# Mutating a minibinder against a Streptomyces DUF3224 protein

The target, a DUF3224 domain-containing protein from Streptomyces (possibly a single domain of it): MNWSITRAAGVVALSLTASVLAATPGSAADSQILSHYYDPGTEIVPSTDIVCAPGGTAIHGSATFGTQPGDVWQGTTTYDYCLYPESTPGQYRYVGTETLTGSAEGCGSGSFTWIGRGSTAGGGTWRIVRRSGTGDLADARGSGTNTATTSPTLENYGHFRGVFAC

The starting minibinder, 66 residues long: MIEKILLERLLRFNSKSDAFDYIDDFMDKFFEKYGDEGTEAEYELRLSKDENGTWYLYIRISKRIR

Here is the predicted structure of the unmutated complex.
Amino acid sequence: MNWSITRAAGVVALSLTASVLAATPGSAADSQILSHYYDPGTEIVPSTDIVCAPGGTAIHGSATFGTQPGDVWQGTTTYDYCLYPESTPGQYRYVGTETLTGSAEGCGSGSFTWIGRGSTAGGGTWRIVRRSGTGDLADARGSGTNTATTSPTLENYGHFRGVFAC
Amino acid sequence: MIEKILLERLLRFNSKSDAFDYIDDFMDKFFEKYGDEGTEAEYELRLSKDENGTWYLYIRISKRIR
């Protein structure tokens, strides 16, 4: 019998007027759309690199980033995720890693890896693993959110938004 | 749609690196503590530099109730 403990969100902080500082044009690292991605879903295979908790399915696949003009991240990814069924059939909670190989505008070329978690029914969060980068992206740092839309044919697409620096 | 604000902070840093160090530590601790509820929250992160060279990090975490 698995003990599931759903913890209430533990911190409420309502004290700062952040809007005054967030509206400045020319801010160096405002939250912005960093890239759009597309995964046709046709090359997903079982992962051999990760072990999931009971009930999870380990998948390995790839996606294309930089599908729209003006995207900061451009290249291809490989990923390994654990998928756990949600109560709505066909929807999954995911957690895993994804490595982009390619380039980032203003930075150059190389690779970096992020930890991603969320739901196939809307998206989640991502955070670049510290010191995961290579090449011109060796010092890549970033964190944010992403959307995710999964089609009936298993296409998956969306965009990444947040803060990023090299 | 109704949102509950779980956390909202505006923080100052002397450097961009310090701000990212904070973000990394914060995200690790937040997900370690809240697990699956953290994946259902919405996160807004903004990082900016003012005219004096001071770095500001805005964090807002909220959860949709309906």

The site lies mostly on the target's β-strands. It combines a hydrophobic patch (Val163, Phe164, Ala165), small polar residues (Thr125, Ser143, Thr145) and many arginines (Arg93, Arg117, Arg127, Arg130, Arg141). The starting binder meets this surface with its first helix, its second strand and the loop between them.

Every structure and outcome here comes from a structure prediction model, and none has been measured. Each design is made from, and compared with, the best one so far, called the parent. Mutations are always in the binder.

## Design 1: Phe20→Tyr and Tyr34→Phe

Together, Phe20→Tyr and Tyr34→Phe are predicted to impair binding severely. In the parent's helix, Phe20 rests against target Arg141, Gly142 and the hydrophobic patch, while Tyr34 has no stable contact. The mutant cannot be placed reliably on the target. An added hydroxyl may be hard to bury at position 20, although neither mutation is tested alone.

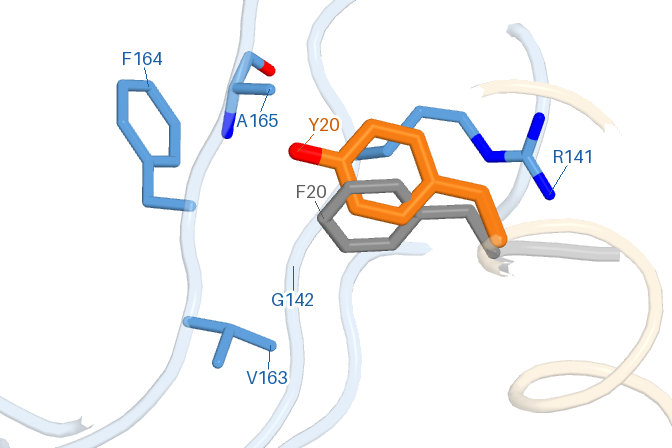
Phe20→Tyr laid onto the parent's pose, with the old side chain gray, the new one orange, and target Arg141, Gly142, Val163, Phe164 and Ala165 blue. The close-ups each come from a single predicted structure, whose polar contacts are dashed; the text goes by what most predictions agree on, which may be fewer bonds.

## Design 2: Phe31→Glu

Phe31→Glu leaves predicted affinity about the same. The phenylalanine, on the helix, lies against target Arg117 and Thr125; glutamate instead hydrogen-bonds to Thr125 and forms a salt bridge with target Arg127. The binder shifts, and its Asp36 loses a salt bridge to target Arg93. Gains and losses may cancel, and the parent stays.

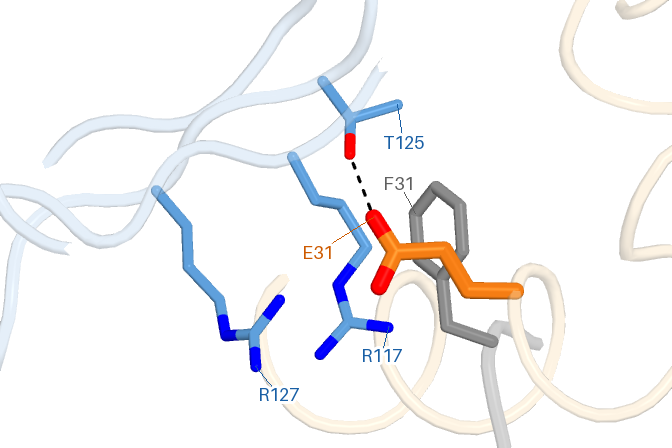
Phe31→Glu with target Arg117, Thr125 and Arg127.

## Design 3: Ile23→His

Predicted affinity is much lower with Ile23→His. This helix residue only grazes target Ser143 and Val163 in the parent, yet the mutant yields no dependable complex. A polar ring probably fits poorly in a space suited to an aliphatic side chain. Light contact does not make a position free to vary.

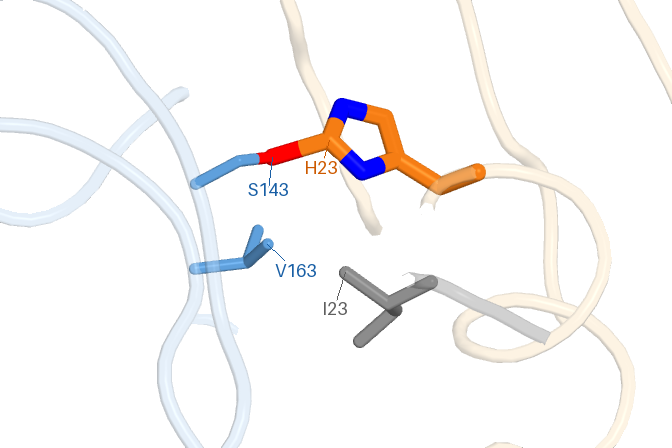
Ile23→His beside target Ser143 and Val163.

## Design 4: Thr39→Asp

Thr39→Asp makes little difference to predicted binding and is not kept. The loop threonine brushes target Arg93 and Gly118, whereas aspartate forms a salt bridge with Arg93 in a shifted pose. An ion pair may gain little overall, because both charges give up some interaction with water.

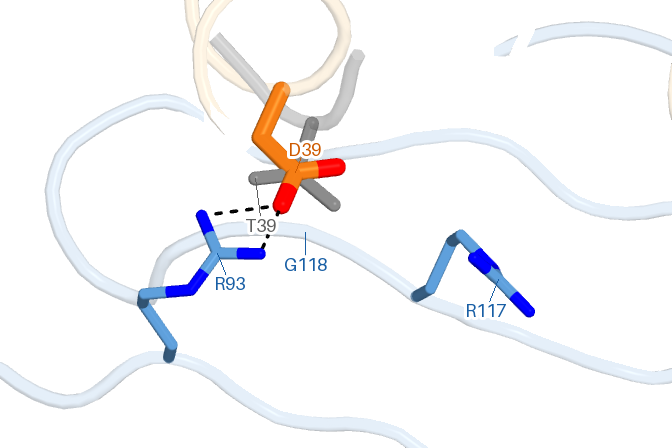
Thr39→Asp near target Arg93, Arg117 and Gly118.

## Design 5: Lys33→Tyr and Leu45→His

Combining Lys33→Tyr with Leu45→His is predicted to impair binding. In the parent, helix residue Lys33 makes no lasting contact, while Leu45, on the second strand, sits against target Ser143. The mutant's placement is uncertain. Losing the leucine's nonpolar packing is the likelier cause, but the effects cannot be separated.

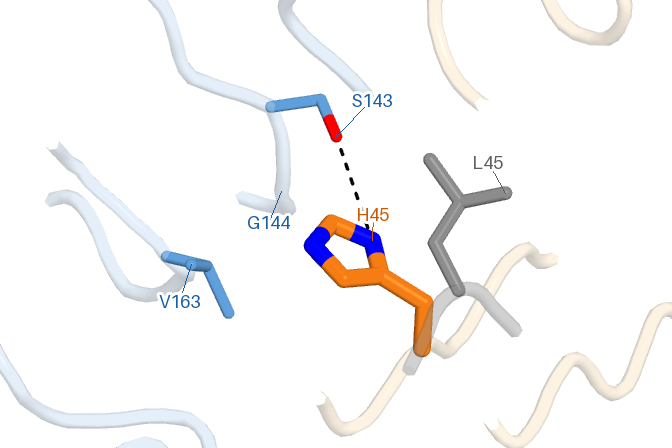
Leu45→His with target Ser143, Gly144 and Val163.

## Design 6: Arg9→Lys

With Arg9→Lys, predicted affinity is essentially unchanged. The pose moves, but this first-strand position keeps its positive charge and has no steady hold on the target with either residue. The starting binder remains the parent.

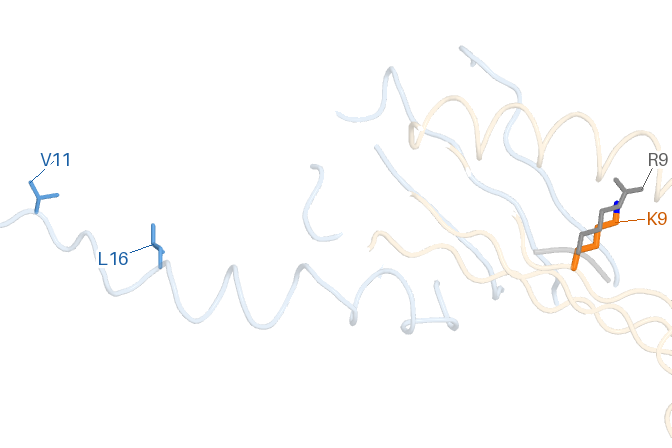
Arg9→Lys, shown with target Val11 and Leu16.

## Design 7: Tyr43→Leu

Tyr43→Leu is predicted to improve binding, and this design becomes the parent. On the second strand, tyrosine contacts target Thr125 and Thr145, whereas leucine keeps only Thr145. As the binder resettles, its Met27 meets target Ser143 and its Phe30 meets target Thr125, although its Asp36 parts from target Arg93. The smaller side chain may allow the helix to sit more closely on the target's strands.

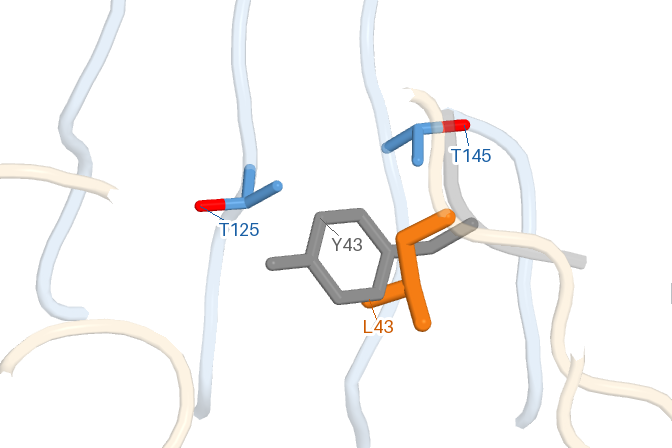
Tyr43→Leu beside target Thr125 and Thr145.

## Design 8: Asp28→Ser

Asp28→Ser has no clear effect on predicted affinity, so the parent stays. The helix aspartate forms a salt bridge with target Arg127, which serine scarcely reaches. The pose changes, and a backbone hydrogen bond between binder Leu45 and target Ser31 also goes. Neither interaction seems essential in this parent.

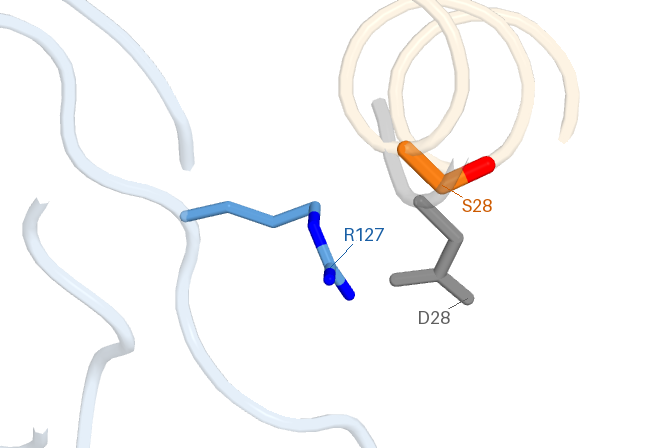
Asp28→Ser with target Arg127.

## Design 9: Glu8→Asp and Asp24→Asn

The pair Glu8→Asp and Asp24→Asn lowers predicted affinity sharply. Binder Glu8, on the first strand, has no regular partner, but Asp24, on the helix, leans on target Arg130 and forms a salt bridge with target Arg141. No convincing pose emerges for the mutant. Asparagine keeps roughly the shape of aspartate without its charge, so the lost charge is a plausible, though unisolated, cause.

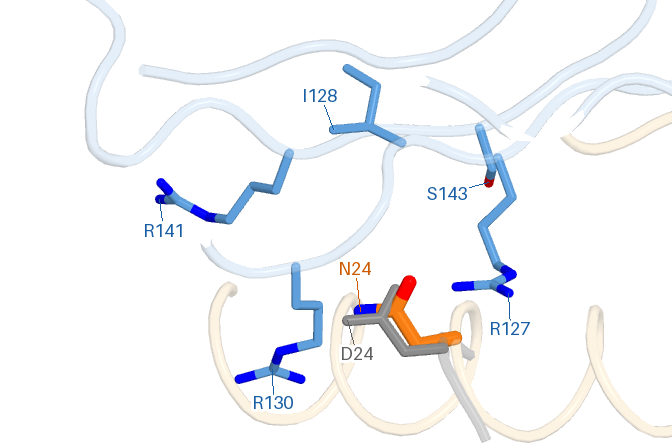
Asp24→Asn among target Arg127, Ile128, Arg130, Arg141 and Ser143.

## Design 10: Phe31→Glu

Made in the parent carrying Leu43, Phe31→Glu is predicted to improve binding greatly and is carried forward. Phenylalanine contacts target Arg117 and Thr125, with a backbone hydrogen bond to Arg117. Glutamate gives up that bond but stays against Arg117 and hydrogen-bonds to Thr125. In the adjusted pose, binder Lys16 hydrogen-bonds to the backbone of target Asp139, and binder Leu45 meets target Val163.

A carboxylate plausibly suits this polar, positively charged area. Yet the same mutation was neutral in design 2, whose parent differs only at position 43. A mutation's value can depend on the rest of the binder.

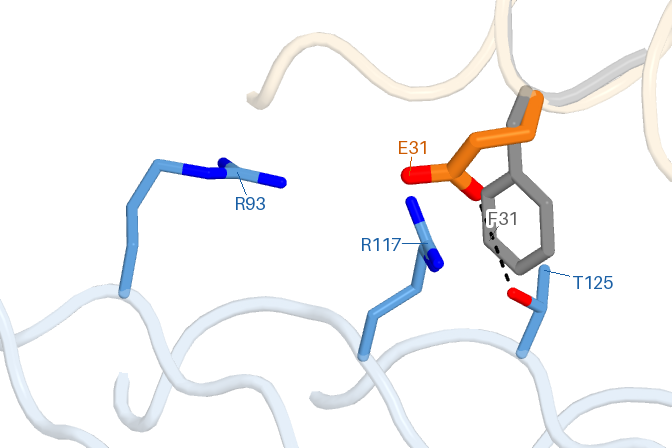
Phe31→Glu with target Arg93, Arg117 and Thr125, the old binder laid onto the new pose.

## Design 11: Glu8→Tyr

Predicted binding holds level with Glu8→Tyr, which is not retained. The pose shifts, but neither residue engages the target consistently. Tolerance of so large a change supports the suspicion that Asp24→Asn caused the loss in design 9.

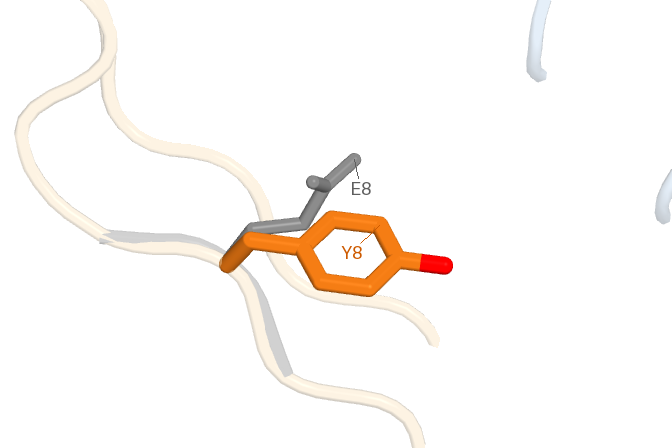
Glu8→Tyr, the old binder laid onto the new pose, with no target residue near enough to draw.

## Design 12: Ile23→Val and Glu37→Asn

Predicted affinity is higher with Ile23→Val and Glu37→Asn, and both pass into the new parent. Valine packs against target Val163, which isoleucine only skimmed. In the loop, Glu37 lay near the like charge of target Glu86, whereas the neutral asparagine lightly touches target Ser119, Gly123 and Gly124. The binder moves, and its Phe30 leaves target Thr125. A better aliphatic fit, relief of repulsion, or both could explain the gain.

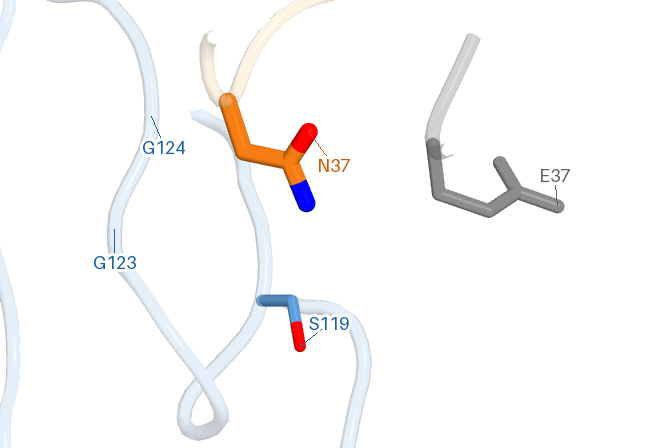
Glu37→Asn near target Ser119, Gly123 and Gly124, the old binder laid onto the new pose.

## Design 13: Asp21→Asn and Leu45→Lys

Asp21→Asn with Leu45→Lys is predicted to impair binding heavily. The parent's helix residue Asp21 forms salt bridges with target Arg130 and Arg141, and its Leu45 lies on target Val163. The mutant has no well-defined position on the target. Either change could be responsible: one removes a complementary charge, and the other puts a charge at a hydrophobic contact.

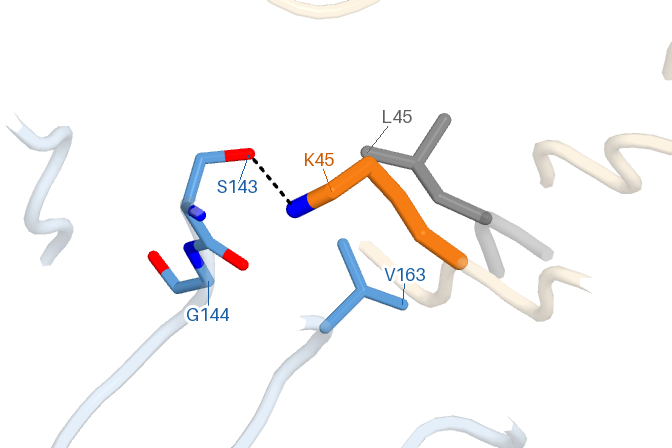
Leu45→Lys with target Ser143, Gly144 and Val163.

## Design 14: Leu6→Val

Leu6→Val is neutral for predicted binding, and the parent stands. Neither side chain makes a persistent target contact from this first-strand position.

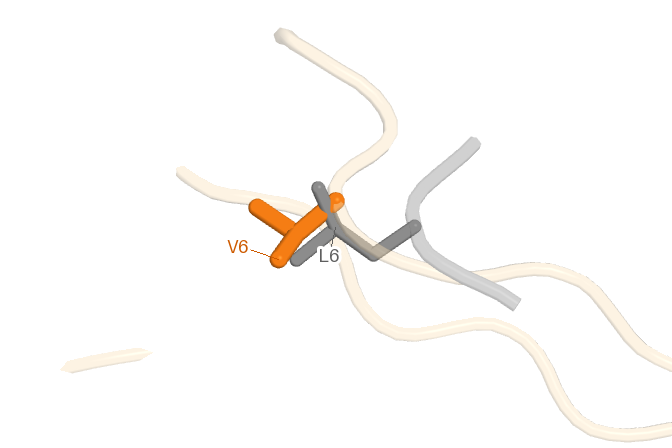
Leu6→Val, with no target residue close enough to show.

## Design 15: Arg66→Asn

After Arg66→Asn, predicted affinity stays much as it was, and the mutation is set aside. Removing a positive charge might seem useful against an arginine-rich site, but the binder's C-terminal residue has no settled contact before or after.

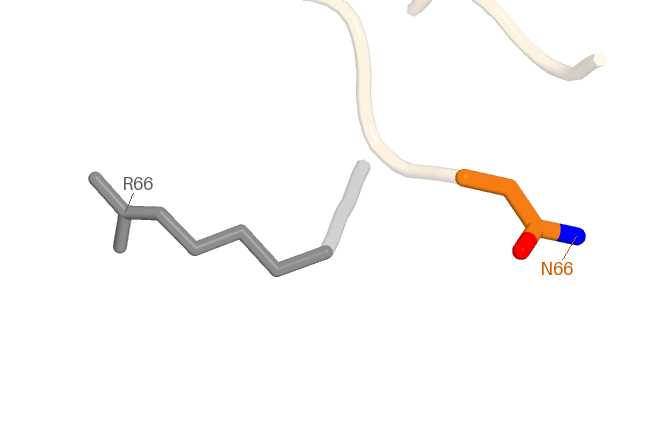
Arg66→Asn, the old binder laid onto the new pose, with no target residue in drawing range.

## Design 16: Lys16→Arg and Tyr58→Met

Lys16→Arg and Tyr58→Met together give lower predicted affinity. The helix lysine hydrogen-bonds to the backbones of target Asp139 and Cys166 and lies along target Arg141 and Ala165; arginine retains only Ala165 and Cys166. On the third strand, position 58 trades a faint contact with target Val20 for one with target Leu21.

In the altered pose, target Arg127 loses its interactions with binder Asp24 and meets binder Met27 and Glu31 instead, while binder Phe30 regains target Thr125. These new contacts apparently fail to compensate, though neither mutation can be blamed alone.

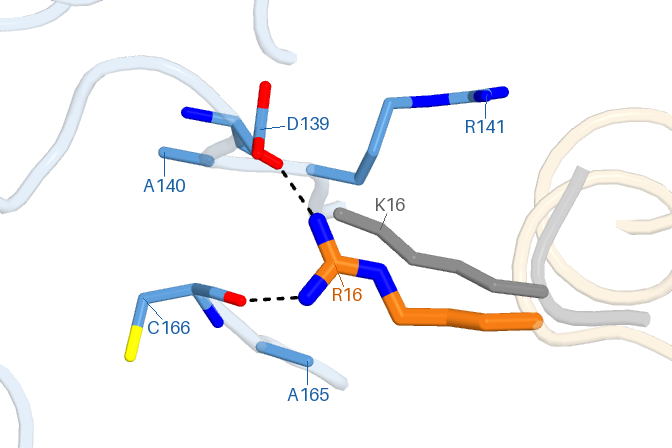
Lys16→Arg with target Asp139, Ala140, Arg141, Ala165 and Cys166.

## Design 17: Arg46→Leu

Arg46→Leu is predicted to impair binding. The second-strand arginine makes glancing contacts with target Val20, Asp30, Ser31, Gln32 and Val163, and leucine keeps only the last. The pose shifts, bringing binder Phe30 onto target Thr125 but also binder Glu44 close to target Asp30. The arginine's positive charge may help offset repulsion between these acidic groups.

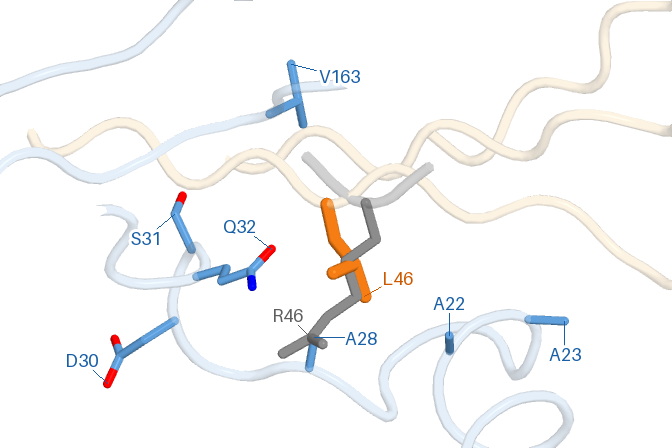
Arg46→Leu with target residues including Asp30, Ser31, Gln32 and Val163.

## Design 18: Ser17→Gln and Arg46→Thr

Predicted affinity falls with Ser17→Gln and Arg46→Thr. On the helix, glutamine hydrogen-bonds to target Arg141, which serine hardly reached, while threonine keeps only slight contact with target Asp30 and Val163. As the binder moves, its Phe20 gains a backbone hydrogen bond to target Arg141, and its Met27 and Glu31 engage target Arg127. However, binder Lys16 loses target Asp139 and Arg141, and binder Asp24 loses its backbone hydrogen bond to Arg127. Design 17 suggests that removing Arg46 contributes.

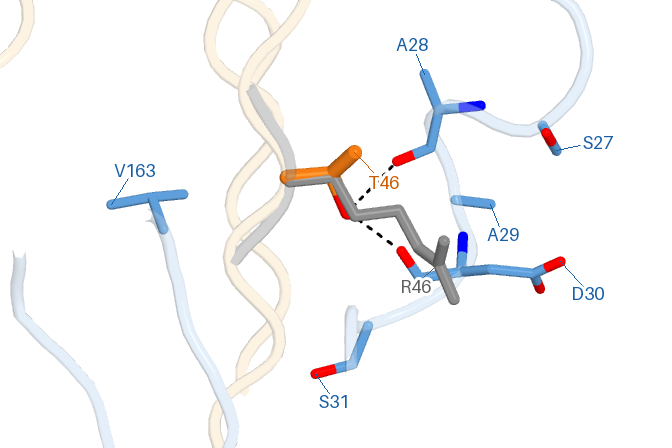
Arg46→Thr with target residues including Asp30, Ser31 and Val163, the old binder laid onto the new pose.

## Design 19: Glu51→Asp

Glu51→Asp leaves predicted binding about where it was and is not adopted. It shortens a loop side chain, keeps the charge, and neither makes nor breaks a stable target contact.

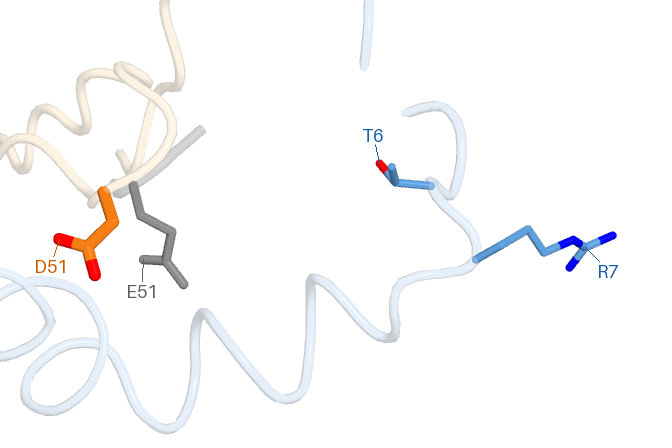
Glu51→Asp, shown with target Thr6 and Arg7.

## The best design

Design 12 is the best overall, carrying Ile23→Val, Phe31→Glu, Glu37→Asn and Tyr43→Leu. Its predicted affinity is far higher than the starting binder's, and its interface is modelled with confidence.

Its sequence: MIEKILLERLLRFNSKSDAFDYVDDFMDKFEEKYGDNGTEAELELRLSKDENGTWYLYIRISKRIR

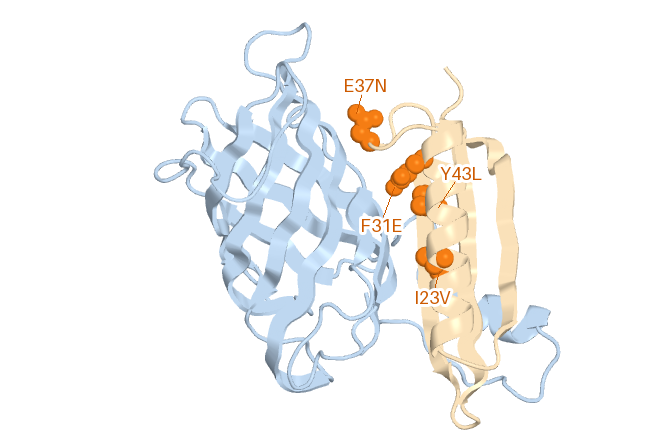
The final complex, with the target pale blue, the binder pale orange and the side chains that differ from the start as orange spheres.

## What this target wants from a binder

The predictions favor a nonpolar center, with binder Phe20, Val23, Leu45, Leu47 and Trp55 covering the target's patch from Val163 to Ala165. Nearby, binder Met27 lies on target Thr125 and Gly144, and leucine is preferred to tyrosine at position 43, against target Thr145.

Around this center, they favor acidic side chains facing the arginines. Binder Asp21 pairs with target Arg130 and Arg141, Asp24 with target Arg127 and Arg141, and Asp36 with target Arg93 and Arg117. Binder Glu31, hydrogen-bonded to target Thr125, helps once Leu43 is present. Not every salt bridge matters: adding one at position 39 or removing one at 28 changes little. Near the target's acidic residues, the favored binder has lysine at 16, arginine at 46 and a neutral residue at 37.

The predictions argue most directly against histidine at 23 and leucine at 46. Paired mutations also caution against tyrosine at 20, histidine or lysine at 45, arginine at 16, and neutralizing Asp21 or Asp24. The substitutions tried alone at positions 6, 8, 9, 51 and 66, which lack steady target contacts, offer no predicted gain.